Client: What surface does this binder cover? The target is a peptidase C39-like domain-containing protein from Dickeya, possibly just one domain of it, and the design is a 64-residue minibinder.

Target sequence: MPNVFAQYTEKQPFGSESCGAFSLAALINARNAGPLNSPTGSNIYSEVIHKQSSLPVGYPPLFKGSDPRSLPSTLVALGIARGFACAQVTHTSAVPAALAPLIPAEITLIGTTASVQEKETYKLQDLLGSNGYYLALVDEGNHWIAIVRDASGLYAYDPANGSSGTATVTDNDITGAVSHTFSGVLIHFAA

Starting binder sequence: MLTENERAIARARRYKRRFDRYARRAIRRGEPIELPGEGYDAEAVYRELREFMDNLIAELEAQQ

This is the structural model for those sequences.
Amino acid sequence: MPNVFAQYTEKQPFGSESCGAFSLAALINARNAGPLNSPTGSNIYSEVIHKQSSLPVGYPPLFKGSDPRSLPSTLVALGIARGFACAQVTHTSAVPAALAPLIPAEITLIGTTASVQEKETYKLQDLLGSNGYYLALVDEGNHWIAIVRDASGLYAYDPANGSSGTATVTDNDITGAVSHTFSGVLIHFAA
Amino acid sequence: MLTENERAIARARRYKRRFDRYARRAIRRGEPIELPGEGYDAEAVYRELREFMDNLIAELEAQQ
Repeated sequence: MPNVFAQYTEKQPFGSESCGAFSLAALINARNAGPLNSPTGSNIYSEVIHKQSSLPVGYPPLFKGSDPRSLPSTLVALGIARGFACAQVTHTSAVPAALAPLIPAEITLIGTTASVQEKETYKLQDLLGSNGYYLALVDEGNHWIAIVRDASGLYAYDPANGSSGTATVTDNDITGAVSHTFSGVLIHFAA
Repeated sequence: MLTENERAIARARRYKRRFDRYARRAIRRGEPIELPGEGYDAEAVYRELREFMDNLIAELEAQQ
């Protein structure tokens, strides 16, 4: 079968921090057989803003306010609310050291809504080896992309430009229809 | 045998040690600490995020 994202061409607004929300919306649309853009990336971003308005004290301002970056805990919760099950969050040694203080706080916020694993030694290709729906933190923690593995292959969607297609994984590089470097946080929703 | 709470504390301390090493090196070299999309004064970032992690650890210890 062709690229599961082929008809999902939404693009996050220029300059916005909504990449996680648009990537999650892309996964929801890829899983559903129904009408496209139900939800839109903007619909999901409104939910991110609302959910992150009550973050614990001490989270950096980057994750708060009217244009917050998406946290893994938020994306997990919103994905489950939209019908995904069996969520797993993987934290690897590729997490930028500047973001390390957030990881234990995020694991606490995730709680029992997803399984959590930590991988010091890993191959990204192996982490992406099961069929399902993924959100990957990329580019030193600056961006999120969506990835789907199914029987026909591995496909990625980049909310920055709305591009999608076949992806290739080499070490931490995700290339092909996109061009990004994995930054140590992977959310997996089972197929 | 560690309880789930003791495992959470040990994890938080492990990430704190990793961040402490990184931040102290950045301060020594006069380099900023970059939170995604922004460069920040390394001493200010270290103080604030270290306090954030210390508060998390204290909260977890209080739950034991």

Consultant: It covers a largely nonpolar, helical stretch of the target from Ala97 to Ile107, with neighboring loops and the acidic Glu118. Both binder helices lie against that stretch, while a binder loop reaches toward target Gly141 and Asn142. All structures and outcomes here are computed, not measured.

Client: What comes of changing binder tyrosine 40 to leucine?

Consultant: The variant outperforms the starting design in silico and becomes the best design so far. Neither side chain at this strand position touches the target consistently, and binder Gly37 loses its backbone hydrogen bond to target Asn142. The contacts do not explain the gain.

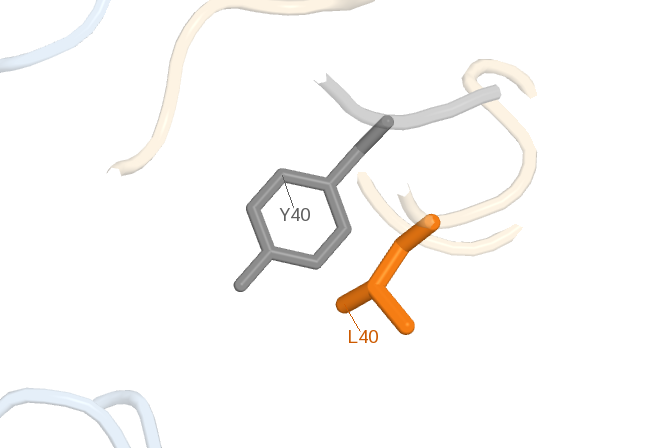
Binder tyrosine 40 to leucine, with the old side chain gray and the new one orange; target residues, blue in close-ups, are too distant to appear. Throughout, dashed lines are the polar contacts of just the one model drawn; only those that persist from model to model count as bonds in the text.

Client: And phenylalanine 52 to tyrosine?

Consultant: That is a predicted loss, so Phe52 stays. From the binder's second helix it rests against target Gly58, Tyr59 and Ala105, whereas tyrosine keeps only Gly58. Binder Leu56 also loses target Pro104 and Ala105. The added hydroxyl may fit poorly and disturb how the helix sits.

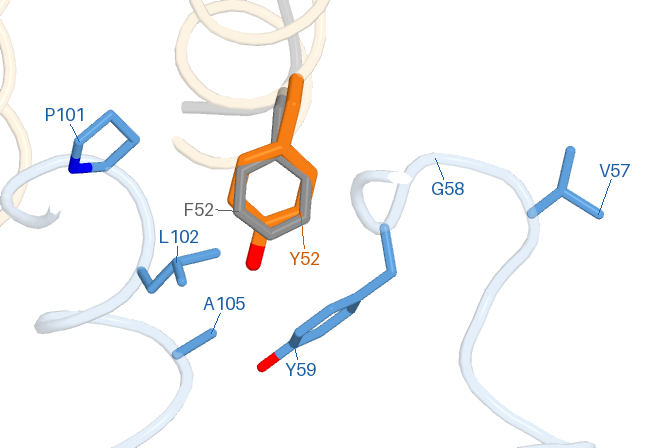
Binder phenylalanine 52 to tyrosine, beside target Gly58, Tyr59 and Ala105.

Client: What about alanine 12 to isoleucine, arginine 18 to glutamine and methionine 53 to lysine together?

Consultant: The variant scores far below the best design so far and is dropped. It has no reliable placement on the target. Beforehand, binder Ala12 touches target Pro104, binder Arg18 hydrogen-bonds to the backbone of target Val95, and binder Met53 covers target Pro101. Crowding, a lost bond or a charge against nonpolar surface could each contribute.

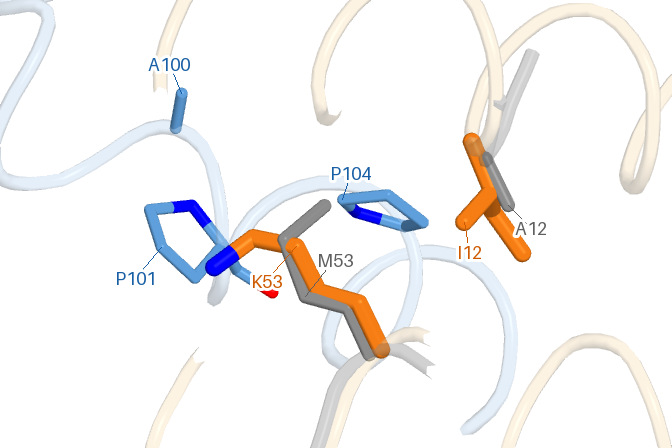
Binder methionine 53 to lysine and alanine 12 to isoleucine, overlaid on the earlier pose near target Ala100, Pro101 and Pro104.

Client: How does phenylalanine 19 to histidine fare?

Consultant: It is predicted to be strongly deleterious and is not kept. Phe19, on the binder's first helix, lies against target Ala98 and Pro101. The variant cannot be positioned with confidence, but a smaller, more polar ring is plausibly a poor partner for those hydrocarbon side chains.

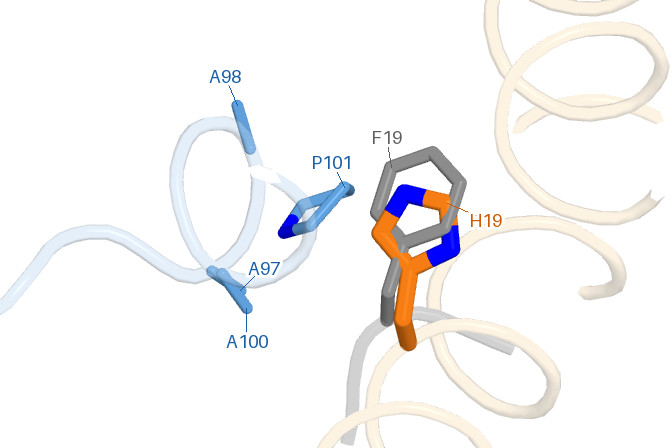
Binder phenylalanine 19 to histidine, overlaid on the earlier pose near target Ala97, Ala98 and Pro101.

Client: What does leucine 56 to histidine do?

Consultant: It is expected to enhance affinity, and it joins Leu40 in the best design so far. Like leucine, this second-helix histidine touches target Pro104 and Ala105, but it also reaches Thr108 and hydrogen-bonds to the Pro104 backbone. A flat ring may suit this spot better than a branched chain. Contacts along the binder's first helix shift too, so the new bond need not be the cause.

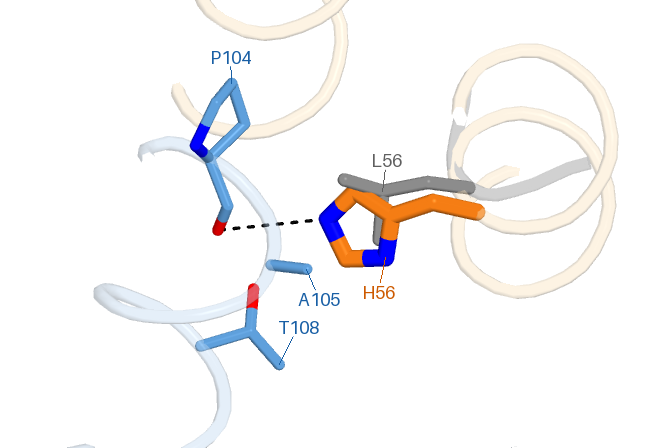
Binder leucine 56 to histidine, with target Pro104, Ala105 and Thr108.

Client: And proline 36 to methionine, in the binder's loop?

Consultant: The edit is predicted to be neutral, so proline remains. Proline touches target Leu62 and Arg69. The longer methionine adds target Phe63 and Leu99, along with a backbone hydrogen bond to Arg69, yet that broader contact brings no clear advantage.

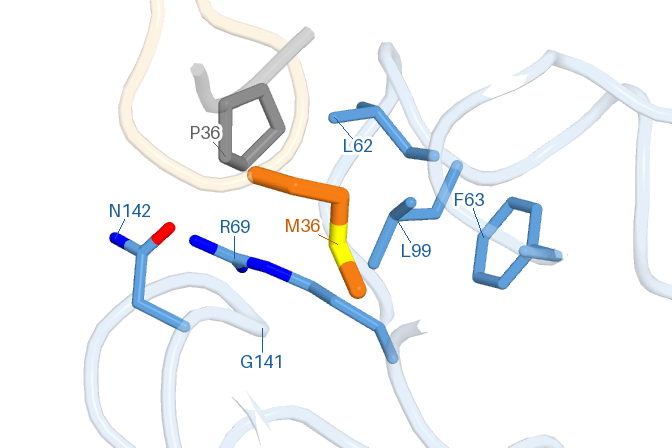
Binder proline 36 to methionine, among target Leu62, Phe63, Arg69 and Leu99.

Client: What happens with phenylalanine 19 to leucine?

Consultant: It brings a large predicted loss and is discarded. In the best design so far, binder Phe19 meets target Ala97 and Pro101; with leucine, no dependable arrangement emerges. Taken with the histidine result, this suggests that the site needs a broad nonpolar ring, and that neither greasiness nor a ring alone suffices.

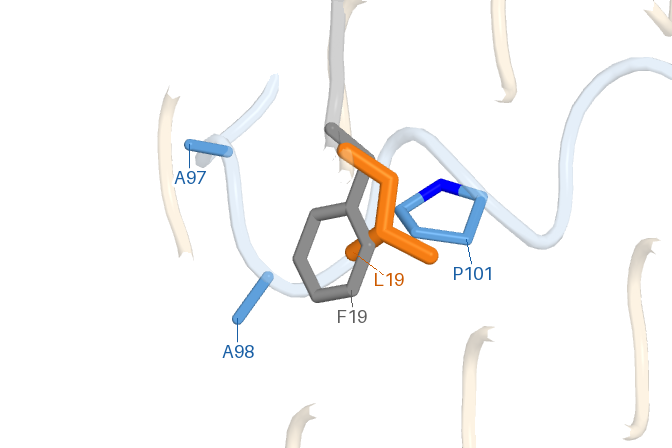
Binder phenylalanine 19 to leucine, overlaid on the earlier pose beside target Ala97, Ala98 and Pro101.

Client: How about arginine 11 to methionine, tyrosine 15 to lysine and isoleucine 33 to lysine?

Consultant: This variant underperforms badly in silico, and none of it carries forward. Its placement is uncertain. Before the edits, binder Arg11 forms a salt bridge with target Glu118, while binder Tyr15 hydrogen-bonds to that glutamate and covers target Ala100, Ile103 and Pro104. Binder Ile33 only grazes target Ala98. Losing the tyrosine's packing is a plausible cause, though this variant cannot separate the edits.

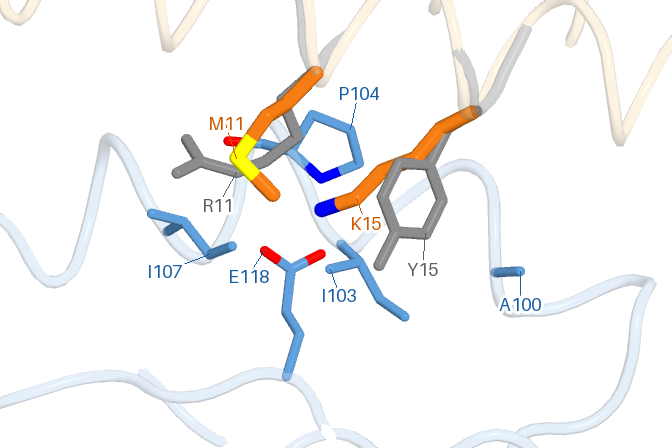
Binder tyrosine 15 to lysine and arginine 11 to methionine, overlaid on the earlier pose near target Ile103, Pro104, Ile107 and Glu118.

Client: Suppose proline 36 to methionine comes with arginine 50 to lysine and histidine 56 to phenylalanine?

Consultant: The variant scores level with the best design so far and is not adopted. Binder Met36 again reaches target Phe63 and Leu99, and position 50 makes no lasting contact either way. Binder Phe56 keeps target Pro104 and Ala105 but gives up Thr108 and the hydrogen bond. That bond may be dispensable, unless the other edits compensate.

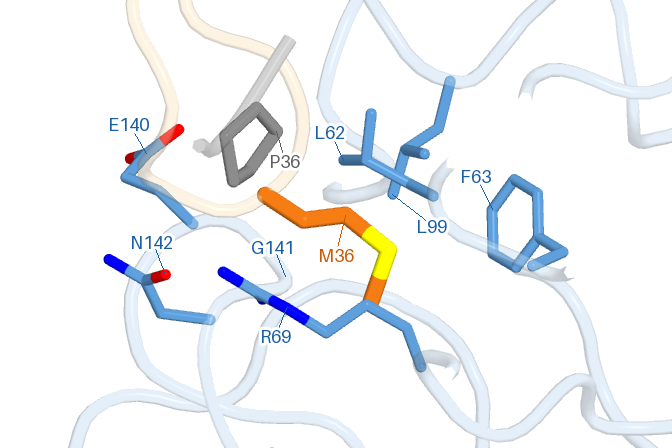
Binder proline 36 to methionine, with target Phe63, Arg69, Leu99 and Gly141.

Client: And proline 36 to tyrosine, leucine 49 to lysine and phenylalanine 52 to tryptophan?

Consultant: Together they are predicted to be highly deleterious and are left behind. Binder Tyr36, Lys49 and Trp52 gain hydrogen bonds to the target backbone at Ala98, Gly58 and Val57, respectively. However, the packing of binder Leu49 on target Pro101 disappears, as does the bond from binder His56 to target Pro104. New polar contacts may be poor payment for lost nonpolar cover, although no edit can be singled out.

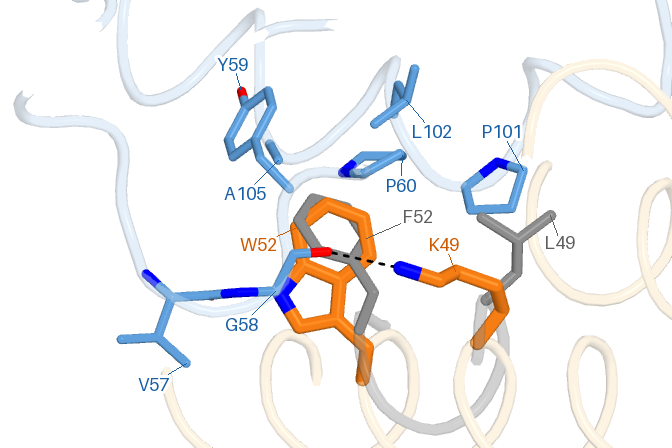
Binder phenylalanine 52 to tryptophan and leucine 49 to lysine, near target Val57, Gly58, Tyr59 and Pro101.

Client: What of tyrosine 15 to asparagine, phenylalanine 19 to leucine and phenylalanine 52 to leucine?

Consultant: The predicted loss is large, so the aromatics stay. The binder shifts on the target: its residue 19 moves from target Ala97 and Pro101 to Pro104, and its residue 52 leaves target Gly58 and Tyr59 for Thr108 and Leu109. Binder Arg18 replaces Arg11 as the salt-bridge partner of target Glu118. Together, the rings seem to hold the binder in register.

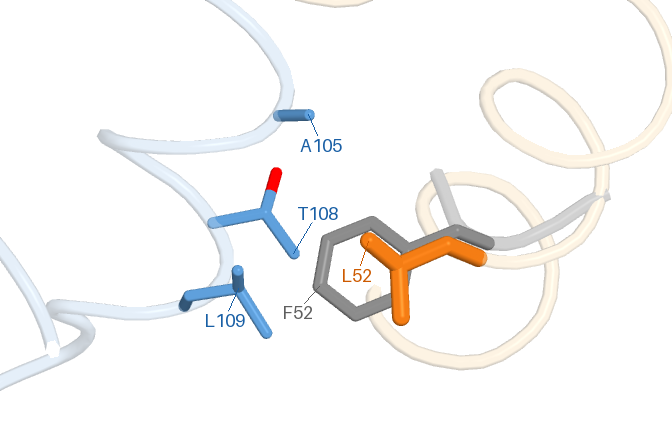
Binder phenylalanine 52 to leucine, with the old binder overlaid on the new pose beside target Ala105, Thr108 and Leu109.

Client: How does glutamate 34 to aspartate turn out?

Consultant: No real change is predicted, and Glu34 is retained. Either acid at this binder strand position merely brushes target Ala98, so shortening the side chain while keeping its charge probably alters little.

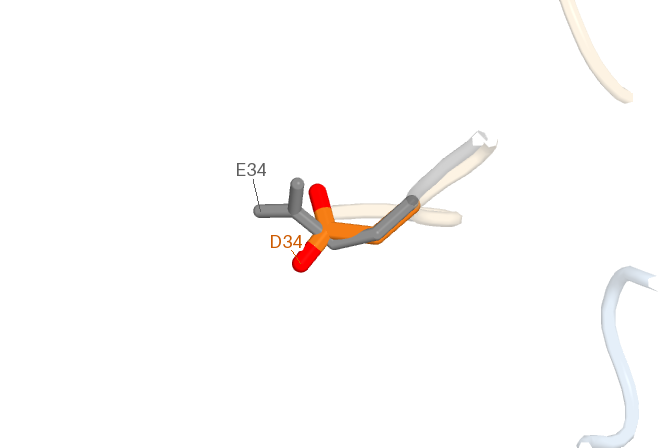
Binder glutamate 34 to aspartate, with no target residue near enough to be drawn.

Client: What about phenylalanine 19 to tyrosine, leucine 49 to valine and methionine 53 to tryptophan?

Consultant: That combination scores far below the best design so far and is set aside. All the original side chains converge on target Pro101, and the variant has no trustworthy bound arrangement. Adding a hydroxyl, shortening one neighbor and enlarging another may spoil a close fit around the proline, but the individual effects are unknown.

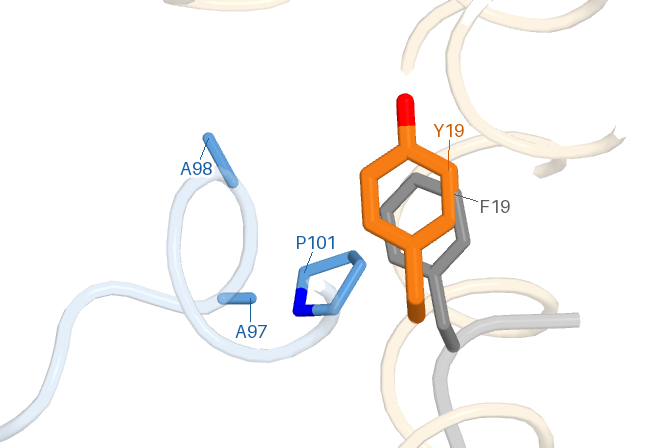
Binder phenylalanine 19 to tyrosine, near target Ala97, Ala98 and Pro101.

Client: And arginine 11 to valine?

Consultant: It is neutral in silico, so arginine stays. On the binder's first helix, Arg11 touches target Pro104 and Ile107 and pairs with Glu118; valine simply rests against Glu118. Meanwhile, binder Arg18 gains hydrogen bonds to the target backbone at Ser93 and Val95. The salt bridge appears replaceable, as ion pairs competing with water often are.

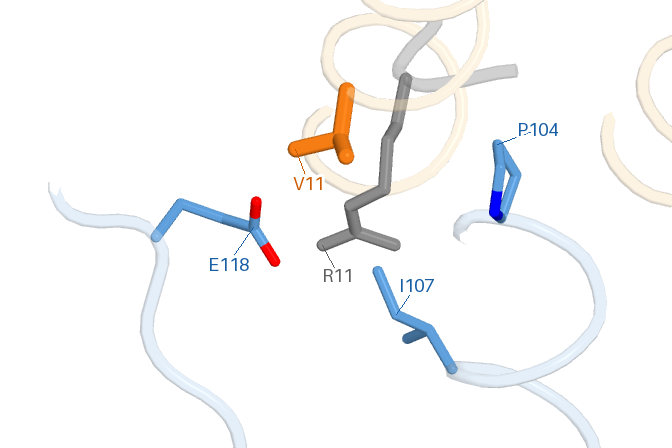
Binder arginine 11 to valine, with target Pro104, Ile107 and Glu118.

Client: What follows from tyrosine 15 to serine?

Consultant: It is expected to reduce affinity sharply and is rejected. Binder Tyr15 spans target Ala100, Ile103 and Pro104 and hydrogen-bonds to Glu118. The variant's position is unresolved, but serine is probably too short to supply either the packing or that bond, despite also carrying a hydroxyl.

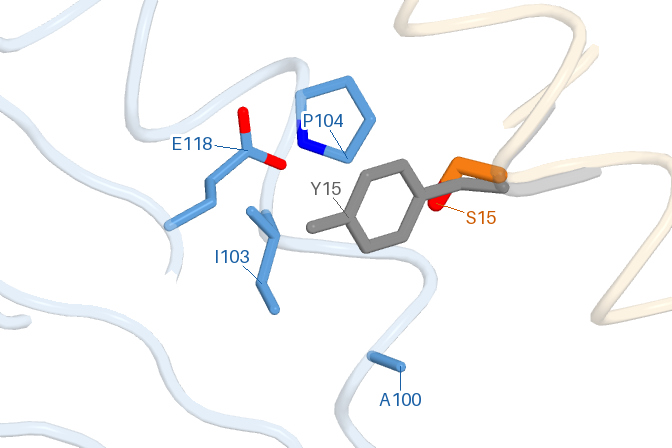
Binder tyrosine 15 to serine, overlaid on the earlier pose near target Ala100, Ile103, Pro104 and Glu118.

Client: How about leucine 60 to proline?

Consultant: The variant underperforms by a wide margin in silico, and leucine is kept. Binder Leu60 hardly meets target Thr108, yet with proline the complex has no convincing placement. Proline lacks the backbone hydrogen that helical bonding needs, so distortion of the second helix is a likelier cause than lost contact.

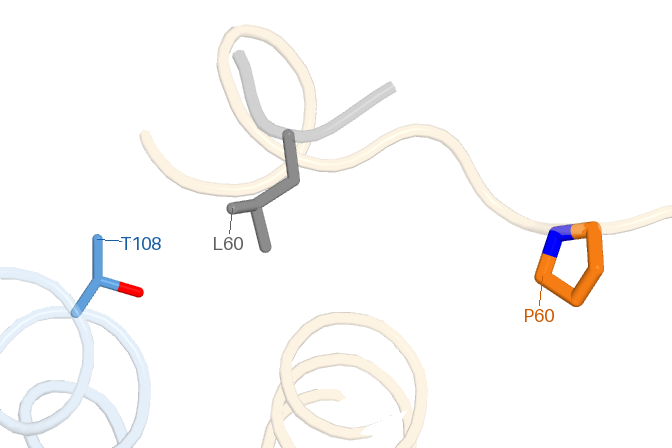
Binder leucine 60 to proline, overlaid on the earlier pose beside target Thr108.

Client: And alanine 26 to glutamine, proline 36 to methionine and valine 45 to threonine?

Consultant: These give a predicted gain, and all are carried forward. Binder Met36 keeps target Leu62 and Arg69, adds Phe63, Leu99 and Gly141, and makes a backbone hydrogen bond to Arg69. Binder positions 26 and 45, on the first and second helices, have no persistent target contact before or after. Since methionine alone is predicted to be neutral, one or both polar edits presumably matter, perhaps through the binder's own fold. The contacts do not show how.

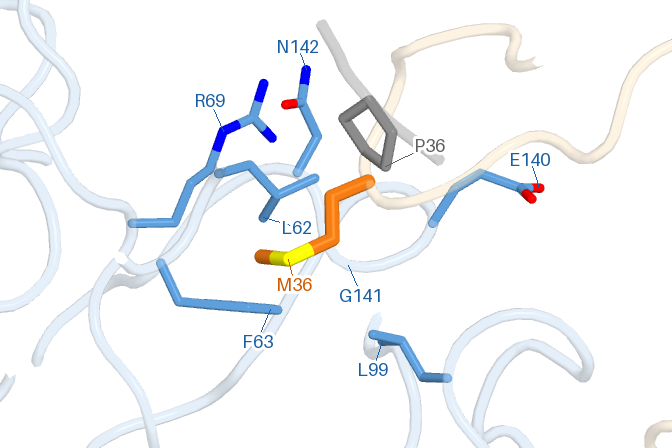
Binder proline 36 to methionine, among target Leu62, Phe63, Arg69, Leu99 and Gly141.

Client: Which design comes out best overall?

Consultant: That variant, which scores far above the start. It carries Gln26, Met36, Leu40, Thr45 and His56.

Final binder sequence: MLTENERAIARARRYKRRFDRYARRQIRRGEPIELMGEGLDAEATYRELREFMDNHIAELEAQQ

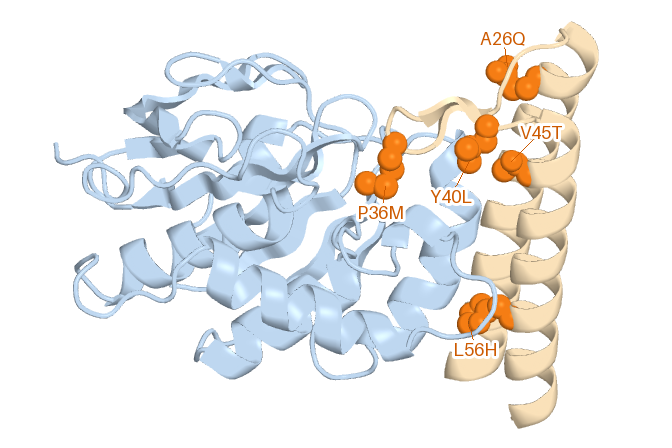
The whole final complex, with the target pale blue, the binder pale orange and the side chains that differ from the start as orange spheres.

Client: So what does this target want from a binder?

Consultant: The predictions favor close nonpolar packing around target Pro101 and Pro104. The clearest preferences on the binder are aromatic: tyrosine at 15, which also bonds to target Glu118, and phenylalanine at 19 and 52. Binder Leu49 and Met53 complete the cover of target Pro101, while the binder's small Ala12 meets target Pro104 and its Arg18 bonds to the target backbone, though the evidence for these comes only from combined edits.

At binder position 56, the predictions favor histidine over leucine, and another ring may serve. Methionine at 36 is favored only in company with Gln26 and Thr45, and leucine at 40 for reasons the contacts leave open. The salt bridge from binder Arg11 looks optional. The predictions argue against shrinking the central aromatics, making positions 19 or 52 more polar, or putting proline into the second helix and, more tentatively, against placing lysine over target Pro101.